Biochemist: The target is a chaperone DnaJ C-terminal domain-containing protein from the Bacteroidota/Chlorobiota group, and the binder is an antibody Fv.

Target sequence: METTLPLSFEQALEGGPTQVRLPGGETVRLKVPKGARSGMKIRLRGHGKTDAAGRQGDLYVTFNVADHPRFERRGDDLHLTEEIGVFEAVLGAEHRIENAYGKRIRLRIPPGTQPGEQMRLRGQGVETEENTGDLFVHVEVDIPQDLTDRQTERLQAAAEETGLW

Starting design: VH: DVQLQESGPGLVKPSQSLSLTCSVTGYSITKYYFWSWIRQFPGNKLEWMGYINKDGYTNFNPSLKSRFSITRDTSKNQFFLKLNSVTTEDTATYYCTRIRRPRFAPKFWGQGTSVTVSS VL: DIQLTQTTSSLSASLGDRVTISCRASQDIINSVNWYQQKPDGTVKLLIYYAKKLKSGVPSRFTASGSGRDYSLAISNLEQEDIATYFCQQSSRLPLTFGGGTKLEIK

Co-folded model of the target and the binder:
């Protein structure tokens, strides 16, 4: 007997006890492995259909994990895009982000960070029984548009004074 | 260029099933992205219905419960919606869309197809 | 679910005006907001994504701002082609949700 269990992204990451409803209305308890993926199957012995002789077969449960809008899973690693300001990229800064488990992380933006750069946060990806993956933060840089004349003048003066113009 | 075109019946009777097709040109539905349905009720309210991803996995708005499914035909580069047991409250304009990462935004929209549920 | 509220359901303005359309989320959506234009014929176009990024090909008279729970779309120098309904939409969490829309008319 086979069935599919839909899981939220968060449910799959955390794992733990849950229930699956069979086509006959029966509910079966099972434990989701932490870091479960779509397509993963588990076998529950003796929870399948009862045949004409009264013998119960096995139940196979396939997980269907919803994608997260912000975190993309690639293996046990997670990918997240973070936008920073142009002066944060030039001068450096600290951002506060959350990993997929809701843990707050200080993300240090080194001075001179380039658009499209990846920052690897070790151990902040998906935790499974075998491995803990990493979180990769993809940096996008926001360049200001429509500067005032005063802003333009002051920025150009600073760029000339520092030799960056 | 990527184009999405909805097709299907404009009139469905209550309790029947609604089936719509999204035909995609300019990009393979198995290569990348999330292929999605959004409907707009009279009065302008928009509702995201769900997606099918490049690997064929689906996720649906809980508001649709078990009535809704998305399938695909990869050889025709089409994906489909099916909505069972329709009522007059399912009267809407239905759009197919492509959702992209990283921001998970519905970027490309079909022209929409009007569906009326009426006796 | 994250609710988006556009308190103004319709606006009337003159050609050349500047208008601002507000969108408030029921929780912090971390700049994960997009703005759409729906023309009277029903066609929908993405204008702005990730709070303030202008989609390629969209006129610069469209701008957007905000953070946290509060976001806005501004249209400067209104033109006849701007007659449309404008929606905000969040992509912070599933299910994706939309604001109720703001219909713009030009008198």

How does it sit?

Structural biologist: The structures are modeled, so every effect on binding is a prediction, not a measurement. Numbering is sequential along each chain; H: and L: mark the heavy and light chains, and target residues have no prefix.

The Fv covers the target's D67 to F71 loop and nearby strands. H:F34 lies against D67, H:Y51 hydrogen-bonds to it, and H:R101 forms a salt bridge with it. H:F104 and L:L94 rest on P69, while L:K53 pairs with E83.

Biochemist: What does S to Y at position L:32 do?

Structural biologist: It is predicted to stabilize the complex, giving the best design so far. This CDR-L1 serine only grazes R70, whereas tyrosine lies against it, and H:R101 also gains contact with R70. A broad ring probably suits arginine's long chain and flat, charged tip.

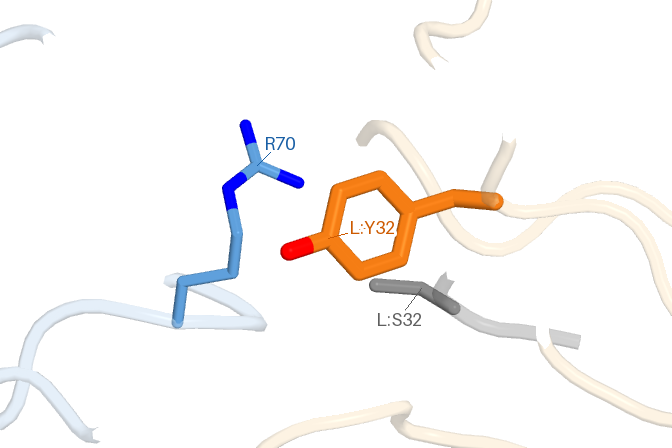
S to Y at position L:32 beside R70, with the old side chain gray, the new one orange and target residues blue. Each close-up shows one of several predicted models, with close polar atoms joined by dashes; the discussion ignores those that don't recur across predictions.

Biochemist: And F to E at position H:34, Y to E at H:57 and P to A at H:102?

Structural biologist: A large predicted loss. The original residues touch D67, S38 and T81 respectively, but the mutant cannot be placed reliably. A carboxylate near D67 could be repelled, though no mutation can be blamed individually.

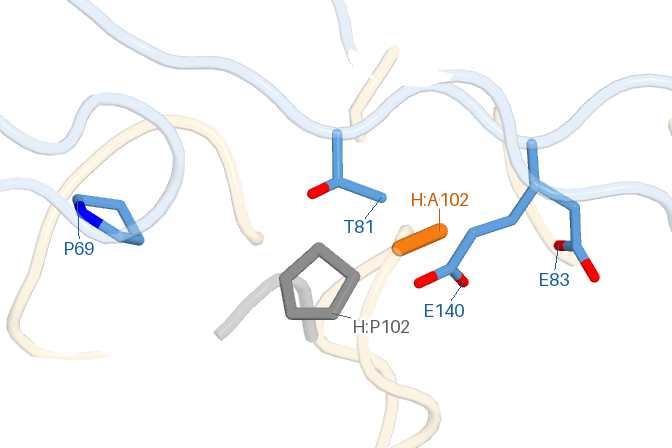
P to A at position H:102, with P69, T81, E83 and E140.

Biochemist: How about N to G at position H:59, N to R at L:31 and S to Y at L:92?

Structural biologist: Together they are predicted to boost binding, and all are carried forward. In CDR-L3, L:Y92 keeps serine's backbone hydrogen bond to R70, adds side-chain contact with it, and hydrogen-bonds to E98. H:G59 gives up contact with A66, and L:31 makes no lasting contact either way. The tyrosine is a plausible contributor, but its effect isn't isolated.

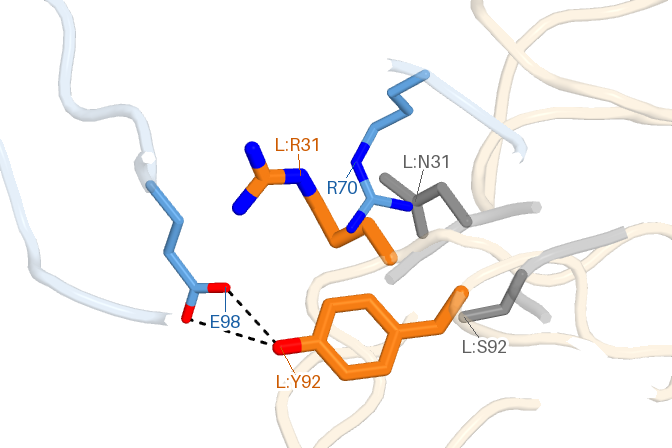
S to Y at position L:92 and N to R at L:31, with R70 and E98.

Biochemist: What about D to K at position H:55?

Structural biologist: This is predicted to destabilize the complex severely. The CDR-H2 aspartate has no stable hold on the target, and the lysine design yields no trustworthy binding arrangement, so contacts don't explain it.

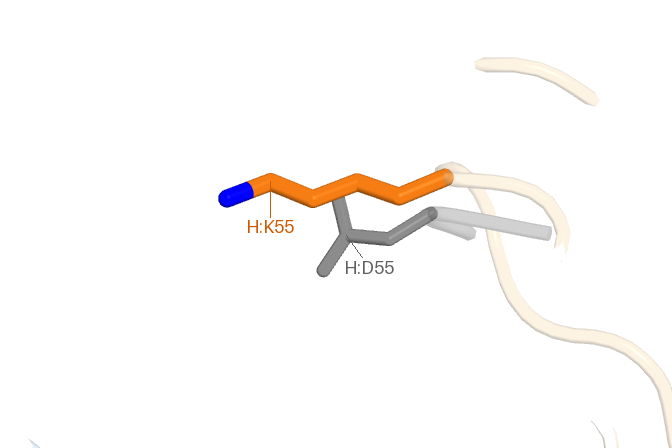
D to K at position H:55, laid onto the earlier design's pose.

Biochemist: And F to L at position H:34?

Structural biologist: That is predicted to diminish binding sharply. In CDR-H1, phenylalanine sits against D67, while leucine hardly reaches it. The Fv shifts, H:Y57 gains contacts, and H:R101 loses its grip on H68, P69 and R70. Hydrophobicity alone seems insufficient; the ring's size and shape probably help seat the loop.

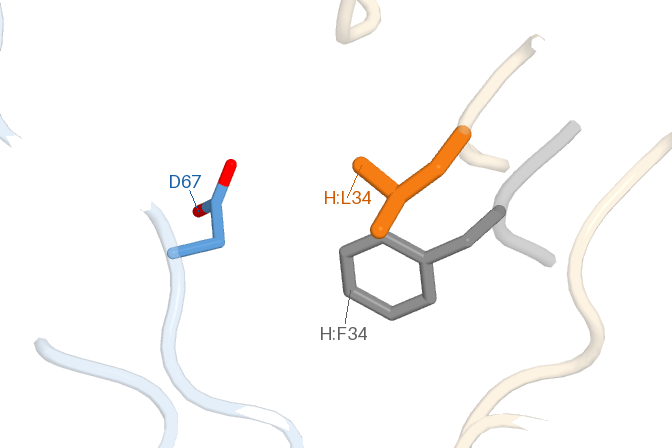
F to L at position H:34, beside D67.

Biochemist: What happens with L to P at position L:94?

Structural biologist: The predicted loss is large. Both residues touch P69 from CDR-L3. Elsewhere, H:R101 leaves R70 and H:P102 leaves E83, while CDR-H2 gains contacts. Proline's restricted backbone may distort CDR-L3, but the contacts give no clear explanation.

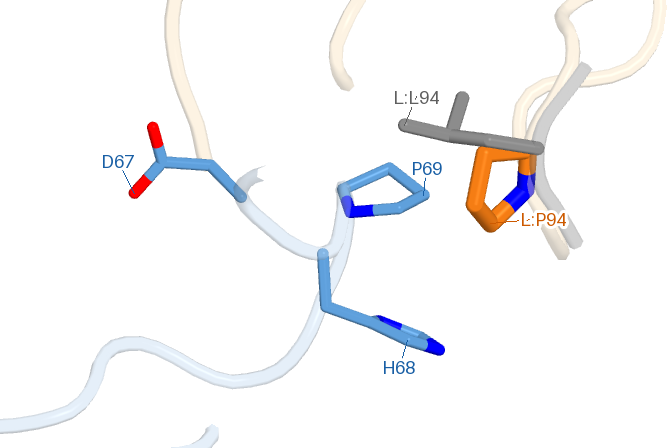
L to P at position L:94, with D67, H68 and P69.

Biochemist: How do K to D at position H:107, L to R at L:54 and R to A at L:93 fare?

Structural biologist: They bring a predicted gain and make the best design so far. Neither H:107 nor L:54 engages the target before or after. L:R93 by now only brushes E10 and P69, and alanine brushes just P69. H:Y57 settles against S38, G39 and N64, while H:R101 loses contacts, including its D67 salt bridge. Removing a positive charge near R70 might help, but the credit belongs to the set.

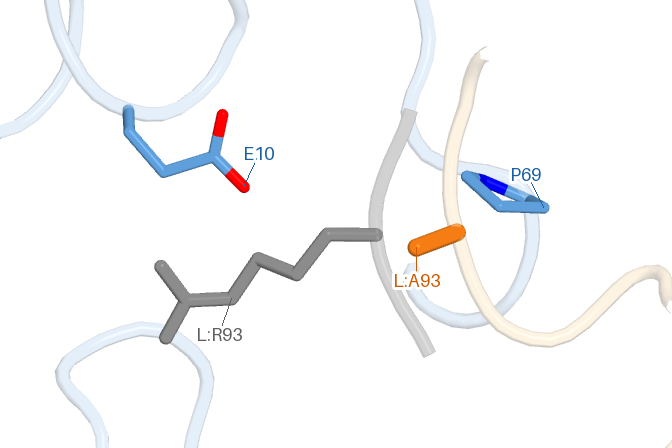
R to A at position L:93, with E10 and P69.

Biochemist: And F to Y at position H:104?

Structural biologist: It is predicted to diminish binding. Either ring rests on P69 from CDR-H3, and L:R31 even gains a salt bridge with E83. Contacts don't account for the loss, though a hydroxyl may be awkward beside a nonpolar proline.

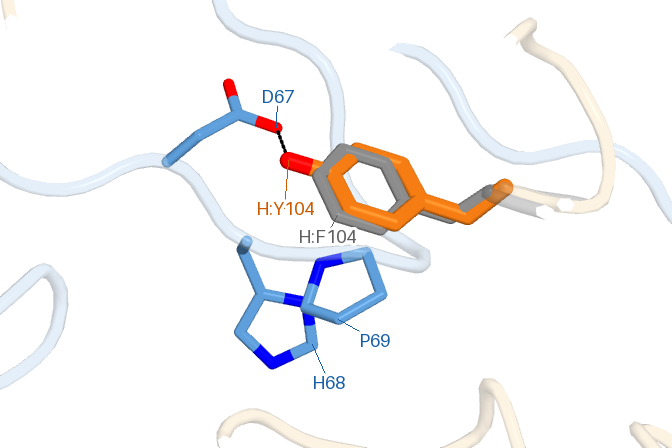
F to Y at position H:104, with D67, H68 and P69.

Biochemist: What about F to A at position H:34, G to S at H:59 and R to N at H:101?

Structural biologist: They are predicted to destabilize the complex greatly. Alanine loses D67, and serine merely trades a glancing contact with A66 for one with D67. Asparagine loses arginine's hydrogen bonds to the H68 and P69 backbone and its contact with E72. The Fv shifts, perhaps because the shorter side chains no longer reach the loop.

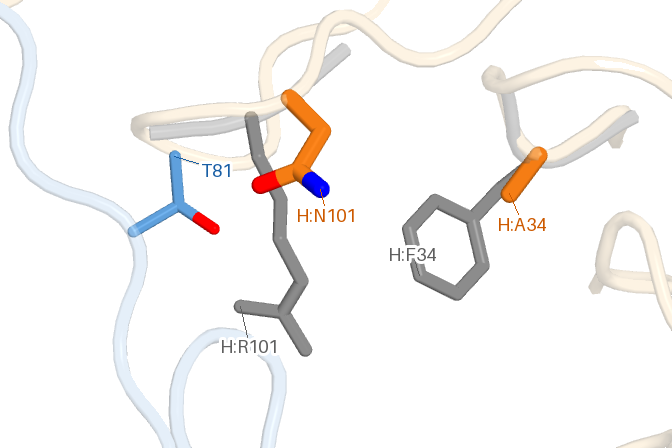
R to N at position H:101 and F to A at H:34, with T81 and the old binder laid onto the new pose.

Biochemist: And F to E at position H:34, R to K at H:101 and Y to W at L:92?

Structural biologist: The result is a large predicted loss. Tryptophan preserves the R70 contacts, but glutamate puts negative charge beside D67, and H:Y51 loses a hydrogen bond to that residue. Lysine keeps arginine's charge yet none of its contacts, perhaps because its tip cannot span the same backbone oxygens. Either heavy-chain mutation could matter.

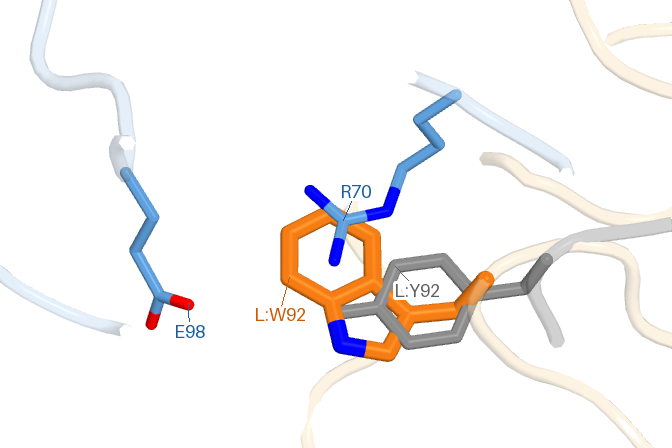
Y to W at position L:92, with R70 and E98.

Biochemist: How about Y to N at position H:57, Y to E at L:32 and Y to L at L:92?

Structural biologist: This design is predicted to diminish binding. In CDR-H2, asparagine only skims S38 and N64 and loses tyrosine's hydrogen bond to the G39 backbone. L:E32 and L:L92 still touch R70, but the backbone hydrogen bond from L:92 disappears. An opposite charge beside R70 apparently cannot offset the combined loss of rings.

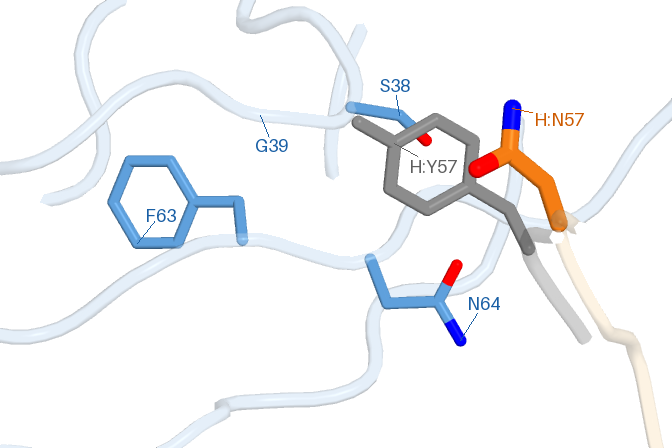
Y to N at position H:57, with S38, G39, F63 and N64.

Biochemist: And L to I at position L:94?

Structural biologist: Predicted binding is essentially unchanged, so leucine stays. Isoleucine covers P69 too, suggesting that either branched nonpolar side chain fits.

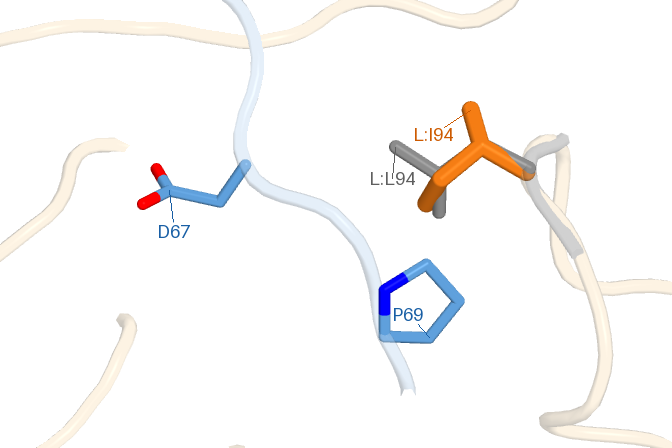
L to I at position L:94, with D67 and P69.

Biochemist: What does Y to F at position L:92 do?

Structural biologist: It is predicted to be about neutral, and tyrosine remains. Phenylalanine keeps both the side-chain contact and the backbone hydrogen bond with R70, so the hydroxyl looks dispensable.

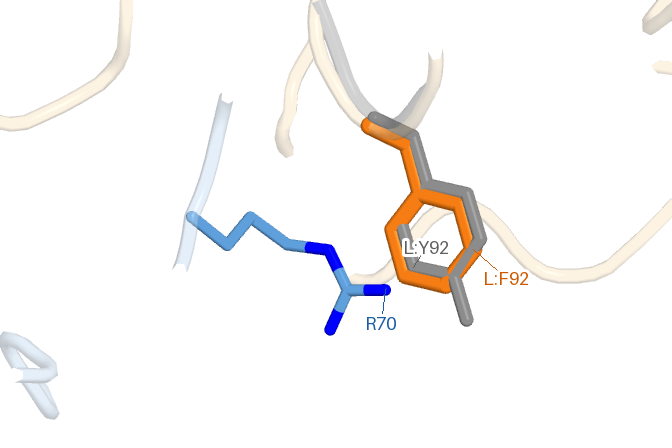
Y to F at position L:92, beside R70.

Biochemist: What about P to L at position H:102, Y to Q at L:32 and A to F at L:93?

Structural biologist: The trio is predicted to destabilize the complex. Leucine still touches T81, glutamine still touches R70, and phenylalanine reaches H68, though H:R103 no longer lies against T81. Losing proline's rigidity or tyrosine's flat face may be costly, but the contacts don't settle it.

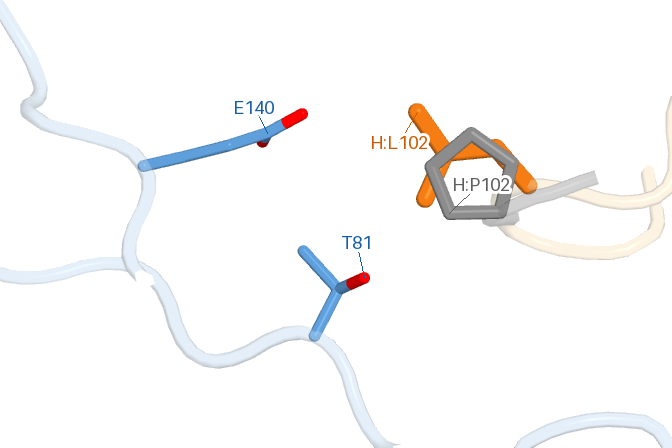
P to L at position H:102, with T81 and E140.

Biochemist: And F to V at position H:104, R to K at L:31 and Y to A at L:32?

Structural biologist: They are predicted to diminish binding greatly. Valine retains contact with P69, and lysine turns a faint contact with E83 into a salt bridge, but alanine loses R70. H:R101 and L:L94 also let go of P69. Shrinking both aromatics probably loosens the hold on the loop.

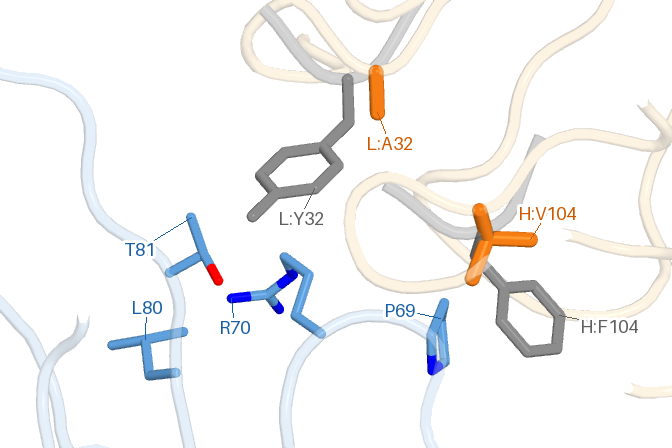
F to V at position H:104 and Y to A at L:32, with P69, R70, L80 and T81.

Biochemist: Which design is best overall?

Structural biologist: The one carrying H:G59, H:D107, L:R31, L:Y32, L:R54, L:Y92 and L:A93. It shows a large predicted gain over the start, with a confidently modeled interface.

Final design: VH: DVQLQESGPGLVKPSQSLSLTCSVTGYSITKYYFWSWIRQFPGNKLEWMGYINKDGYTGFNPSLKSRFSITRDTSKNQFFLKLNSVTTEDTATYYCTRIRRPRFAPDFWGQGTSVTVSS VL: DIQLTQTTSSLSASLGDRVTISCRASQDIIRYVNWYQQKPDGTVKLLIYYAKKRKSGVPSRFTASGSGRDYSLAISNLEQEDIATYFCQQSYALPLTFGGGTKLEIK

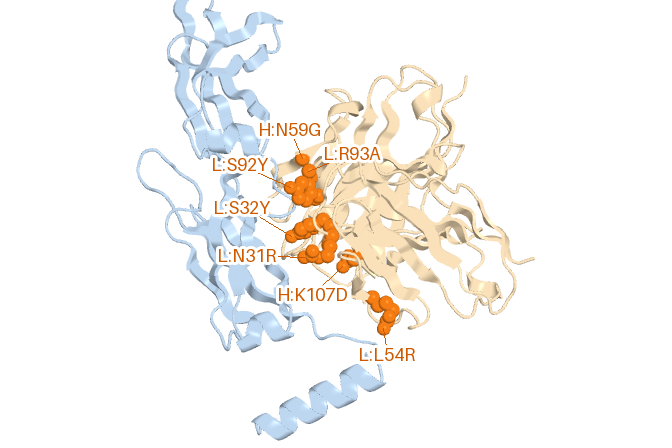
The final complex, with the target pale blue, the binder pale orange and side chains that differ from the start as orange spheres.

Biochemist: So what does this target want from a binder?

Structural biologist: The predictions favor enclosing the D67 to R70 stretch. D67 takes phenylalanine at H:34 and hydrogen bonds from H:Y51 and H:N53. P69 prefers phenylalanine at H:104 and leucine or isoleucine at L:94. R70 suits aromatic rings: tyrosine at L:32, and tyrosine or phenylalanine at L:92.

Less directly supported are arginine at H:101 for the loop's backbone and tyrosine at H:57 for S38, G39 and N64. H:P102 and H:R103 meet T81, while H:R103, L:K52 and L:K53 supply positive charge to the acidic patch of E83, E140 and D142.

The predictions argue against smaller or acidic residues at H:34, lysine at H:55, tyrosine at H:104 and proline at L:94, and against trading rings around the loop for salt bridges elsewhere.